# Swapping side chains on a nanobody against a HigA antidote protein

A protein surface that mixes exposed leucines and isoleucines with acidic side chains poses a chemical problem: a binder must cover the greasy patches without leaving the neighbouring charges cut off from water and unpartnered. The largely helical site studied here, on a HigA family addiction module antidote protein from Hyphomicrobiales, was such a surface. All structures and binding outcomes below came from computation, and none was measured.

Target sequence: MTISKSPAIHPGEILRQLYLEPLDMSPYALAKHLNIPRTRIERIVTEKLGITADTALRLAKLFKTTPEYWLNLQNAFDIKSAVAVLEADLANIKELEAA

Starting nanobody: EVQLLESGGGEVQPGGSLRLSCAASGFTFSKYYMHWYRQAPGKQREWVSTISKRGETPYASSVKGRFTISRDNAKNTLYLQMSSLRAEDTAVYYCAKISRSSPLGRPSRYWGQGTLVTVKP

Predicted structure:
């Protein structure tokens, strides 16, 4: 499996720049639509908090996406971020020889 | 110093096609999401489409399947290919850049002068 060399993109950037900014929607307004605390949305859009299944389901309902759309963005970010940290440790793991 | 110059508008018959262009300068074009908006007479400006810096292209439901946004980063140019045009697509179309100094700060929105698209009934 080959991990892309392009920069990791936090799902908060996608939420902010692809959904909120084009629609002139504030984090406060989004939080009201989703019935969750404003601070959760603020932390996501500042890239200090990831998207959980709970948040993904709420975003999918509001924006008419799938929940998997948001979770896949989160997974891609997590994998790329972890590879940068774990590269040497992963090189020390031997593949199993028997399936 | 941000400048956005739309072109390509005109009159067209229903079902026709037009390609809008937006020449951008005064910023590093490839690092920004770029947007198309439109404003019909007597209506509020409405979002049409966005293209992310990595090429994701969401559309408003009213234009999905008929309009295609694209960009050429080497030419600092944003495009909107419009097909199957309808009378309700008549509007001034605007290219836009949105930026902010911080993720929670107030965004600055930069607009071009607009280009008029008229679909004859």
């Amino acid at each position: 499996m080959t991990i892309s060399k392009s920069p990791a993109i936090h799902p908060g950037e996608i939420l902010r720049q692809l959904y909120l900014e084009p629609l002139d929607m504030s984090p406060y307004a989004l939080a009201k639509h989703l019935n969750i605390p404003r601070t959760r949305i603020e932390r996501i859009v500042t890239e200090k908090l990831g998207i959980t299944a709970d948040t993904a389901l709420r975003l999918a309902k509001l924006f008419k996406t799938t929940p998997e759309y948001w979770l896949n963005l989160q997974n891609a970010f997590d994998i790329k971020s972890a590879v940068a940290v774990l590269e040497a440790d992963l090189a020390n793991i031997k593949e199993l020889e028997a399936a | 110093e941000v400048q956005l110059l739309e072109s390509g508008g005109g009159e067209v018959q229903p079902g026709g096609s037009l390609r809008l262009s937006c020449a951008a300068s005064g910023f590093t074009f490839s690092k920004y999401y770029m947007h198309w908006y439109r404003q019909a007479p007597g209506k509020q400006r409405e979002w049409v489409s966005t293209i992310s810096k990595r090429g994701e292209t969401p559309y408003a439901s009213s234009v999905k399947g008929r309009f295609t946004i694209s960009r050429d980063n080497a030419k600092n140019t944003l495009y909107l290919q419009m097909s199957s045009l309808r009378a309700e697509d008549t509007a001034v179309y605007y290219c836009a850049k949105i930026s902010r100094s911080s993720p929670l700060g107030r965004p600055s929105r930069y607009w071009g002068q607009g280009t008029l698209v008229t679909v004859k009934p």

Each mutant was built on the current lead, the best design up to that point, and compared with it. Residues are numbered sequentially along each chain, not by an antibody scheme.

## P58V

In this model, P58V in the binder's CDR2 appeared to improve binding. Proline had rested against target L18, while valine reached both L18 and Y19. Elsewhere, binder R100 lost contact with target R16. Wider coverage of the hydrophobic patch plausibly explained the gain, and this mutant became the current lead.

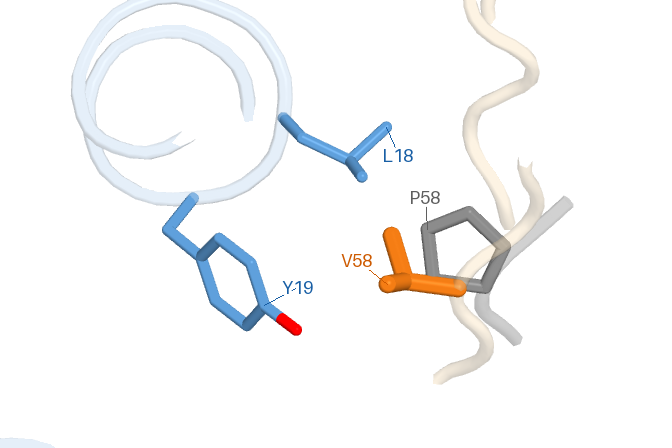
P58V beside target L18 and Y19, with the old side chain in gray, the new one in orange and target residues in blue. Only one of the repeated predictions is pictured each time, with dashes for its possible hydrogen bonds; some don't hold up in repeat predictions, and the text doesn't count them.

## I98S

The CDR3 mutant I98S looked like a far worse binder than the current lead in the prediction. Serine still touched target E21, as isoleucine had, and binder P107 gained contact there, but binder R100 lost its packing and salt bridge with E21. The small polar side chain may have let the loop rearrange. I98 stayed.

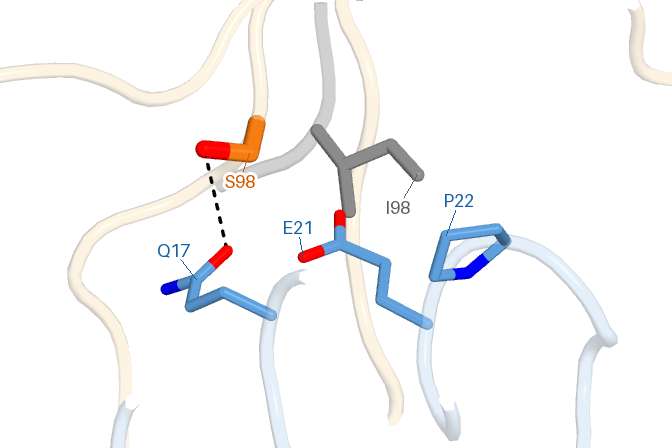
I98S with target Q17, E21 and P22.

## Y33L and S52A

For Y33L in CDR1 together with S52A in CDR2, the computed change in binding was a large decrease. Leucine kept tyrosine's contacts with target Q17 and L18 but lost the hydrogen bond and packing with E13. Binder position 52 only grazed target L18 in either form. The missing bond was a reasonable suspect, although the swaps were not separated. Both were dropped.

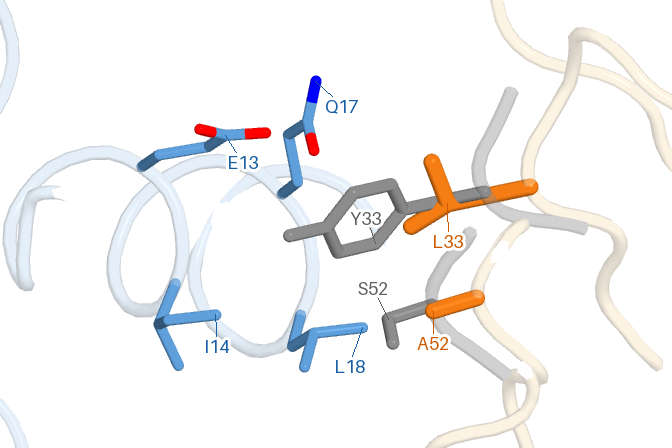
Y33L and S52A with target E13, I14, Q17 and L18.

## R109I

Given R109I in CDR3, the nanobody was expected to bind far worse. Arginine had lain against target D24, formed a salt bridge with it and donated a hydrogen bond to the backbone of E21. An isoleucine side chain can make neither polar interaction, a likely reason for the loss, though the mutant could not be placed reliably on the target. The swap was discarded.

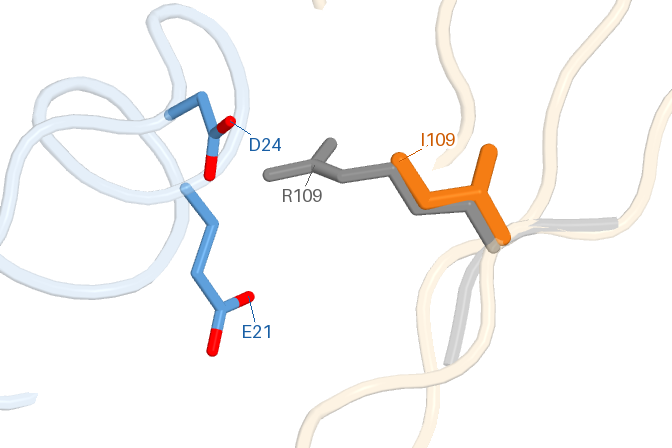
R109I laid onto the earlier design's pose, near target E21 and D24.

## R109H

R109H, at the same position, appeared to leave the modelled nanobody far worse at binding. Again, no dependable arrangement of the complex emerged. Histidine is polar, but it is shorter than arginine and mostly uncharged at neutral pH, which suggested that bridging target D24 and the E21 backbone took reach and charge. R109 was retained.

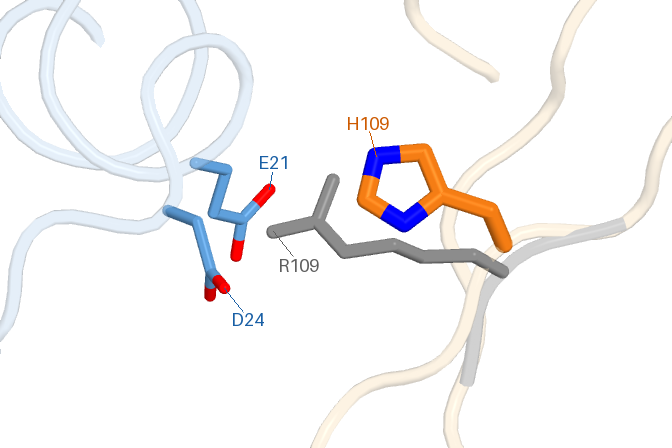
R109H overlaid on the earlier design's pose, with target E21 and D24.

## E56L

The CDR2 mutant E56L was predicted to be a better binder than the current lead. Glutamate had only brushed target I14 and L18, whereas leucine settled against I14. A carboxylate is costly to bury beside nonpolar groups, so a hydrocarbon side chain of similar size probably suited this spot better. The swap joined V58 in the current lead.

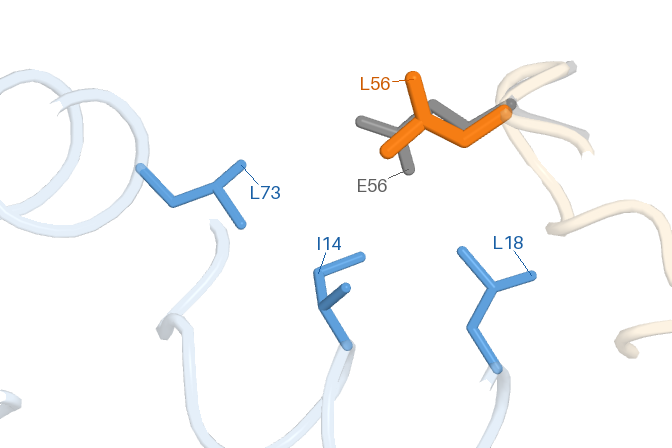
E56L with target I14, L18 and L73.

## S52G

The predicted effect of S52G in CDR2 was a decrease in binding. Serine and glycine both made only marginal contact with target L18, so the contacts did not explain the result. Glycine may have made the loop more flexible and therefore costlier to hold in place. Serine was kept.

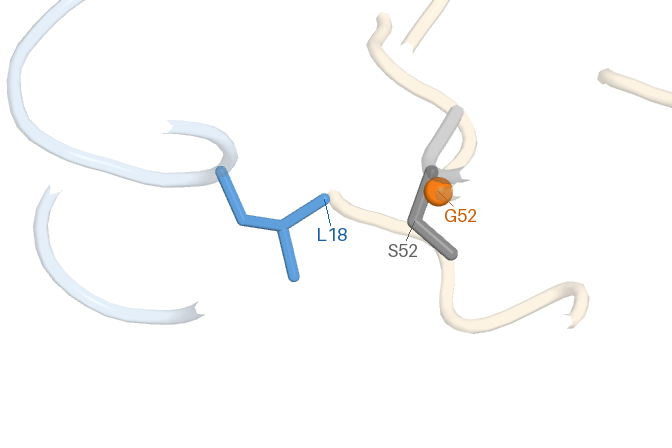
S52G beside target L18.

## R100N

With R100N in CDR3, the nanobody was expected to bind about as well as before. Arginine's packing and salt bridge with target E21 gave way to a hydrogen bond from asparagine to target Q17. The new bond may have offset the loss, or the salt bridge may have been worth little, as is common near solvent. The swap was not carried forward.

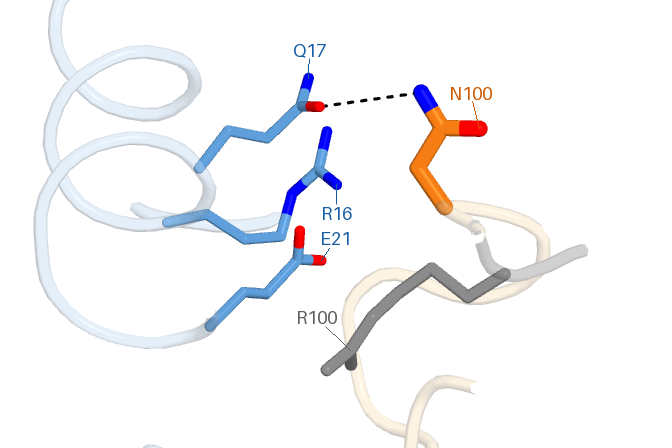
R100N with target R16, Q17 and E21.

## I98H

In the model, I98H in CDR3 appeared to weaken binding greatly. Histidine preserved the contact with target E21, which binder P107 now also touched. However, binder Y37 lost its hydrogen bond to the backbone of target P22, and binder R109 no longer packed against target D24. As with serine, replacing this isoleucine seemed to disturb other parts of the interface, and I98 remained.

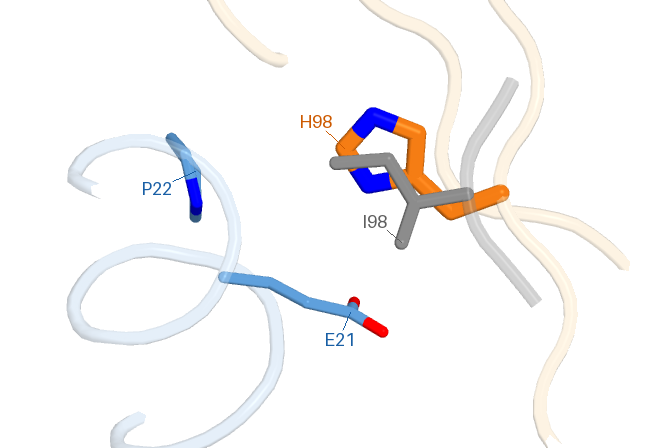
I98H with target E21 and P22.

## T50L and R100K

The mutant combining T50L in CDR2 and R100K in CDR3 looked far worse than the current lead in predicted binding. Threonine had sat against target L18 and P22, and arginine had paired with target E21, but the mutant's position was too uncertain to read new contacts. Since asparagine had been tolerated at binder position 100, crowding by leucine was a plausible cause, though neither swap was tested alone. Neither was kept.

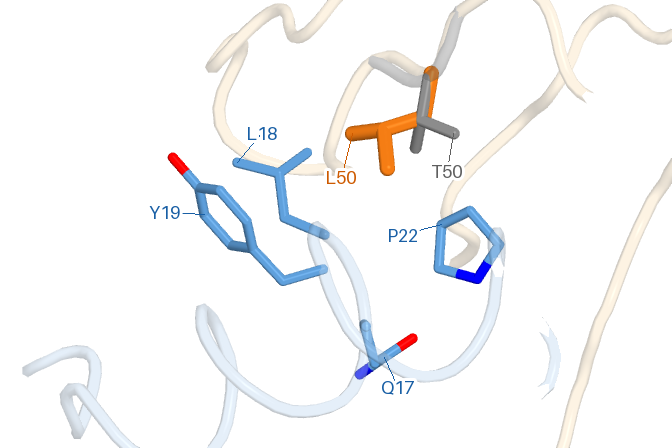
T50L laid onto the earlier design's pose, with target Q17, L18, Y19 and P22.

## R54S

For R54S in CDR2, the computed change in binding was essentially none. Arginine had hydrogen-bonded to the backbone of target P7 and leaned on I9, while serine scarcely reached I9. These contacts with a target loop apparently added little, perhaps because ordering a long, flexible side chain has its own cost. The current lead stood.

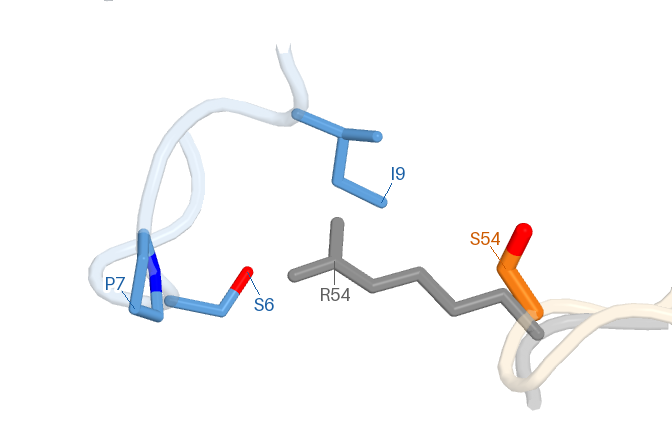
R54S with target S6, P7 and I9.

## Y33R

Given Y33R in CDR1, the nanobody was predicted to bind much more weakly. Tyrosine had hydrogen-bonded to target E13 while lying across E13, Q17 and L18. Arginine could in principle pair with the glutamate, yet no trustworthy complex was found. An opposite charge seemed a poor substitute for a flat ring tipped with a hydroxyl, and Y33 stayed.

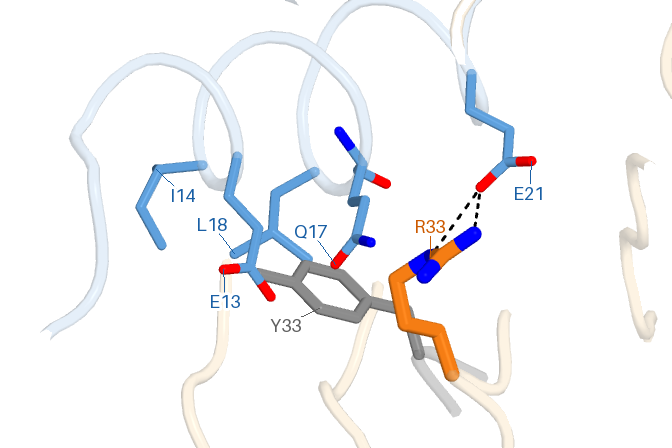
Y33R with target E13, I14, Q17, L18 and E21.

## K53Y and V58N

Together, the CDR2 swaps K53Y and V58N appeared to improve binding in the model. Tyrosine replaced lysine's salt bridge to target E13 with a hydrogen bond and packing against the same residue. Asparagine kept valine's contacts with target L18 and Y19 and added a hydrogen bond to the L18 backbone. Either swap, or both, could have supplied the gain. Both were carried forward alongside L56.

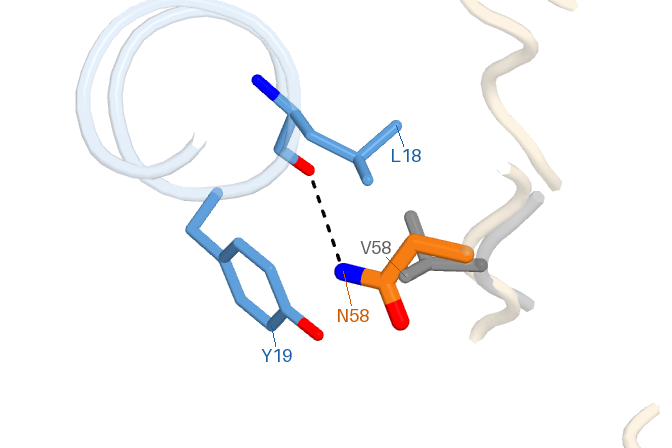
V58N with target L18 and Y19.

## R54Y and N58W

The CDR2 mutant carrying R54Y and N58W came out of the prediction as a far worse binder than the current lead. Arginine had touched target P7 and I9, close to the like charge of K80, and asparagine had engaged target L18 and Y19. The model could not settle on a placement for the mutant. Tryptophan's bulk might have been responsible, but the paired swaps left that open, and both were dropped.

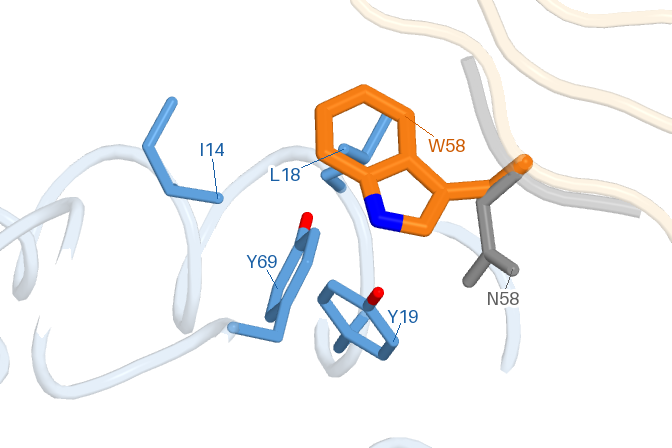
N58W overlaid on the earlier design's pose, with target I14, L18, Y19 and Y69.

## N58Y

The computed result of N58Y alone was a large decrease in binding. Tyrosine still lay against target L18 and Y19, but the hydrogen bond to the L18 backbone was gone. Valine had served in earlier leads without that bond, so the ring's size probably mattered as well. N58 was retained.

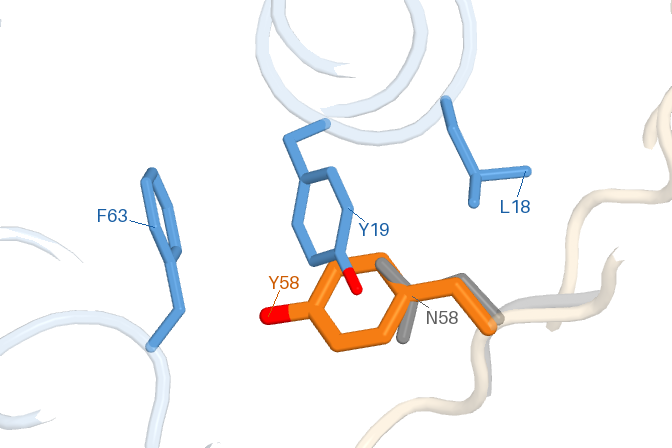
N58Y with target L18, Y19 and F63.

## N58W and R100N

With N58W in CDR2 and R100N in CDR3, the nanobody was expected to bind far worse. The swaps removed the side chains that had bonded to the target's L18 backbone and to E21, and no reliable complex showed what replaced those contacts. R100N alone had been neutral in an earlier lead, so suspicion fell on tryptophan, in keeping with the other large rings at position 58. The mutant was set aside.

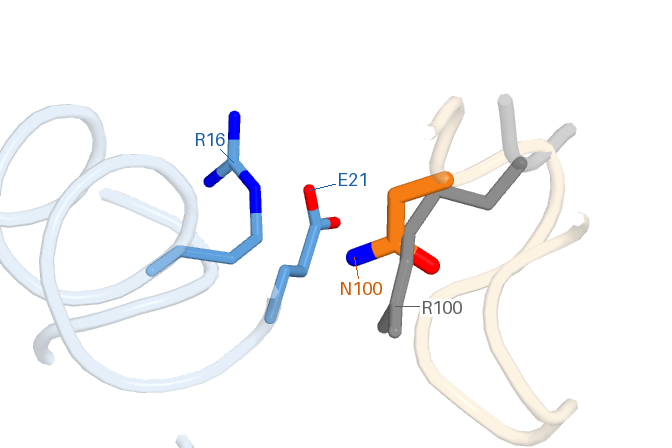
R100N laid onto the earlier design's pose, near target R16 and E21.

## R54H

In this model, R54H in CDR2 appeared to leave binding about the same. Histidine kept the contact with target I9, exchanged the hydrogen bond to the P7 backbone for one to E13, and removed the positive charge near target K80. As with serine, changed contacts here seemed to matter little overall. R54 stayed.

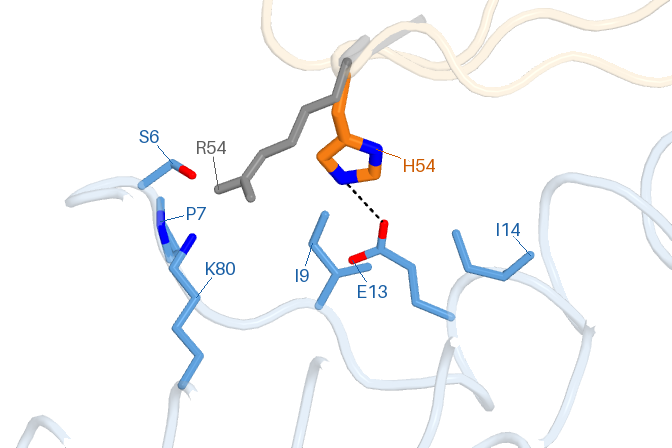
R54H with target S6, P7, I9, E13, I14 and K80.

## The design with K53Y, E56L and P58N

The best design overall carried K53Y, E56L and P58N, the last reached by way of valine. It was predicted to bind far better than the starting nanobody, and its interface was modelled with confidence.

Final nanobody: EVQLLESGGGEVQPGGSLRLSCAASGFTFSKYYMHWYRQAPGKQREWVSTISYRGLTNYASSVKGRFTISRDNAKNTLYLQMSSLRAEDTAVYYCAKISRSSPLGRPSRYWGQGTLVTVKP

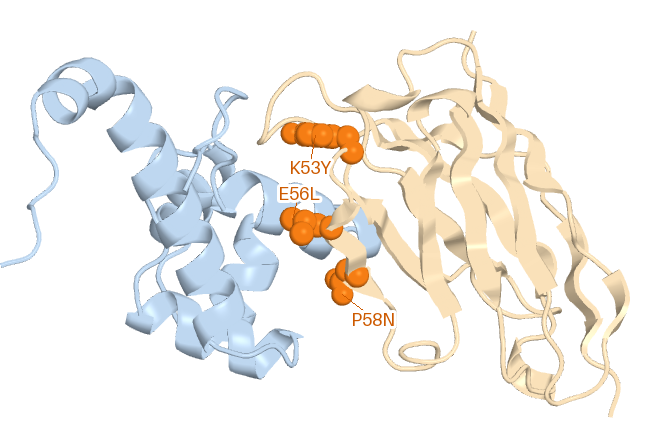
The whole final complex, with the target in pale blue, the binder in pale orange and the side chains that differ from the start as orange spheres.

## What this target wanted from a binder

Around target I14, L18 and Y19, the predictions favored modestly sized binder side chains: a nonpolar leucine at 56 and a compact residue at 58, where asparagine could also bond to the backbone. Target E13 was met by binder Y33, whose ring and hydroxyl seemed hard to replace, and by Y53, which was favored jointly with N58.

Around target E21 and D24, they favored a branched hydrophobic isoleucine at binder position 98 and a long, positive arginine at 109. The binder's framework residues Y37 and W47 covered target P22, and its CDR3 residues P103 and L104 reached target T46, but their importance went untested. Binder positions 54 and 100 tolerated the single swaps tried, so a visible hydrogen bond or salt bridge did not always mark an essential residue.

The predictions argued against large aromatic rings at binder position 58, glycine at 52, polar replacements for I98, the pairing of T50L with R100K, and giving up Y33 or R109.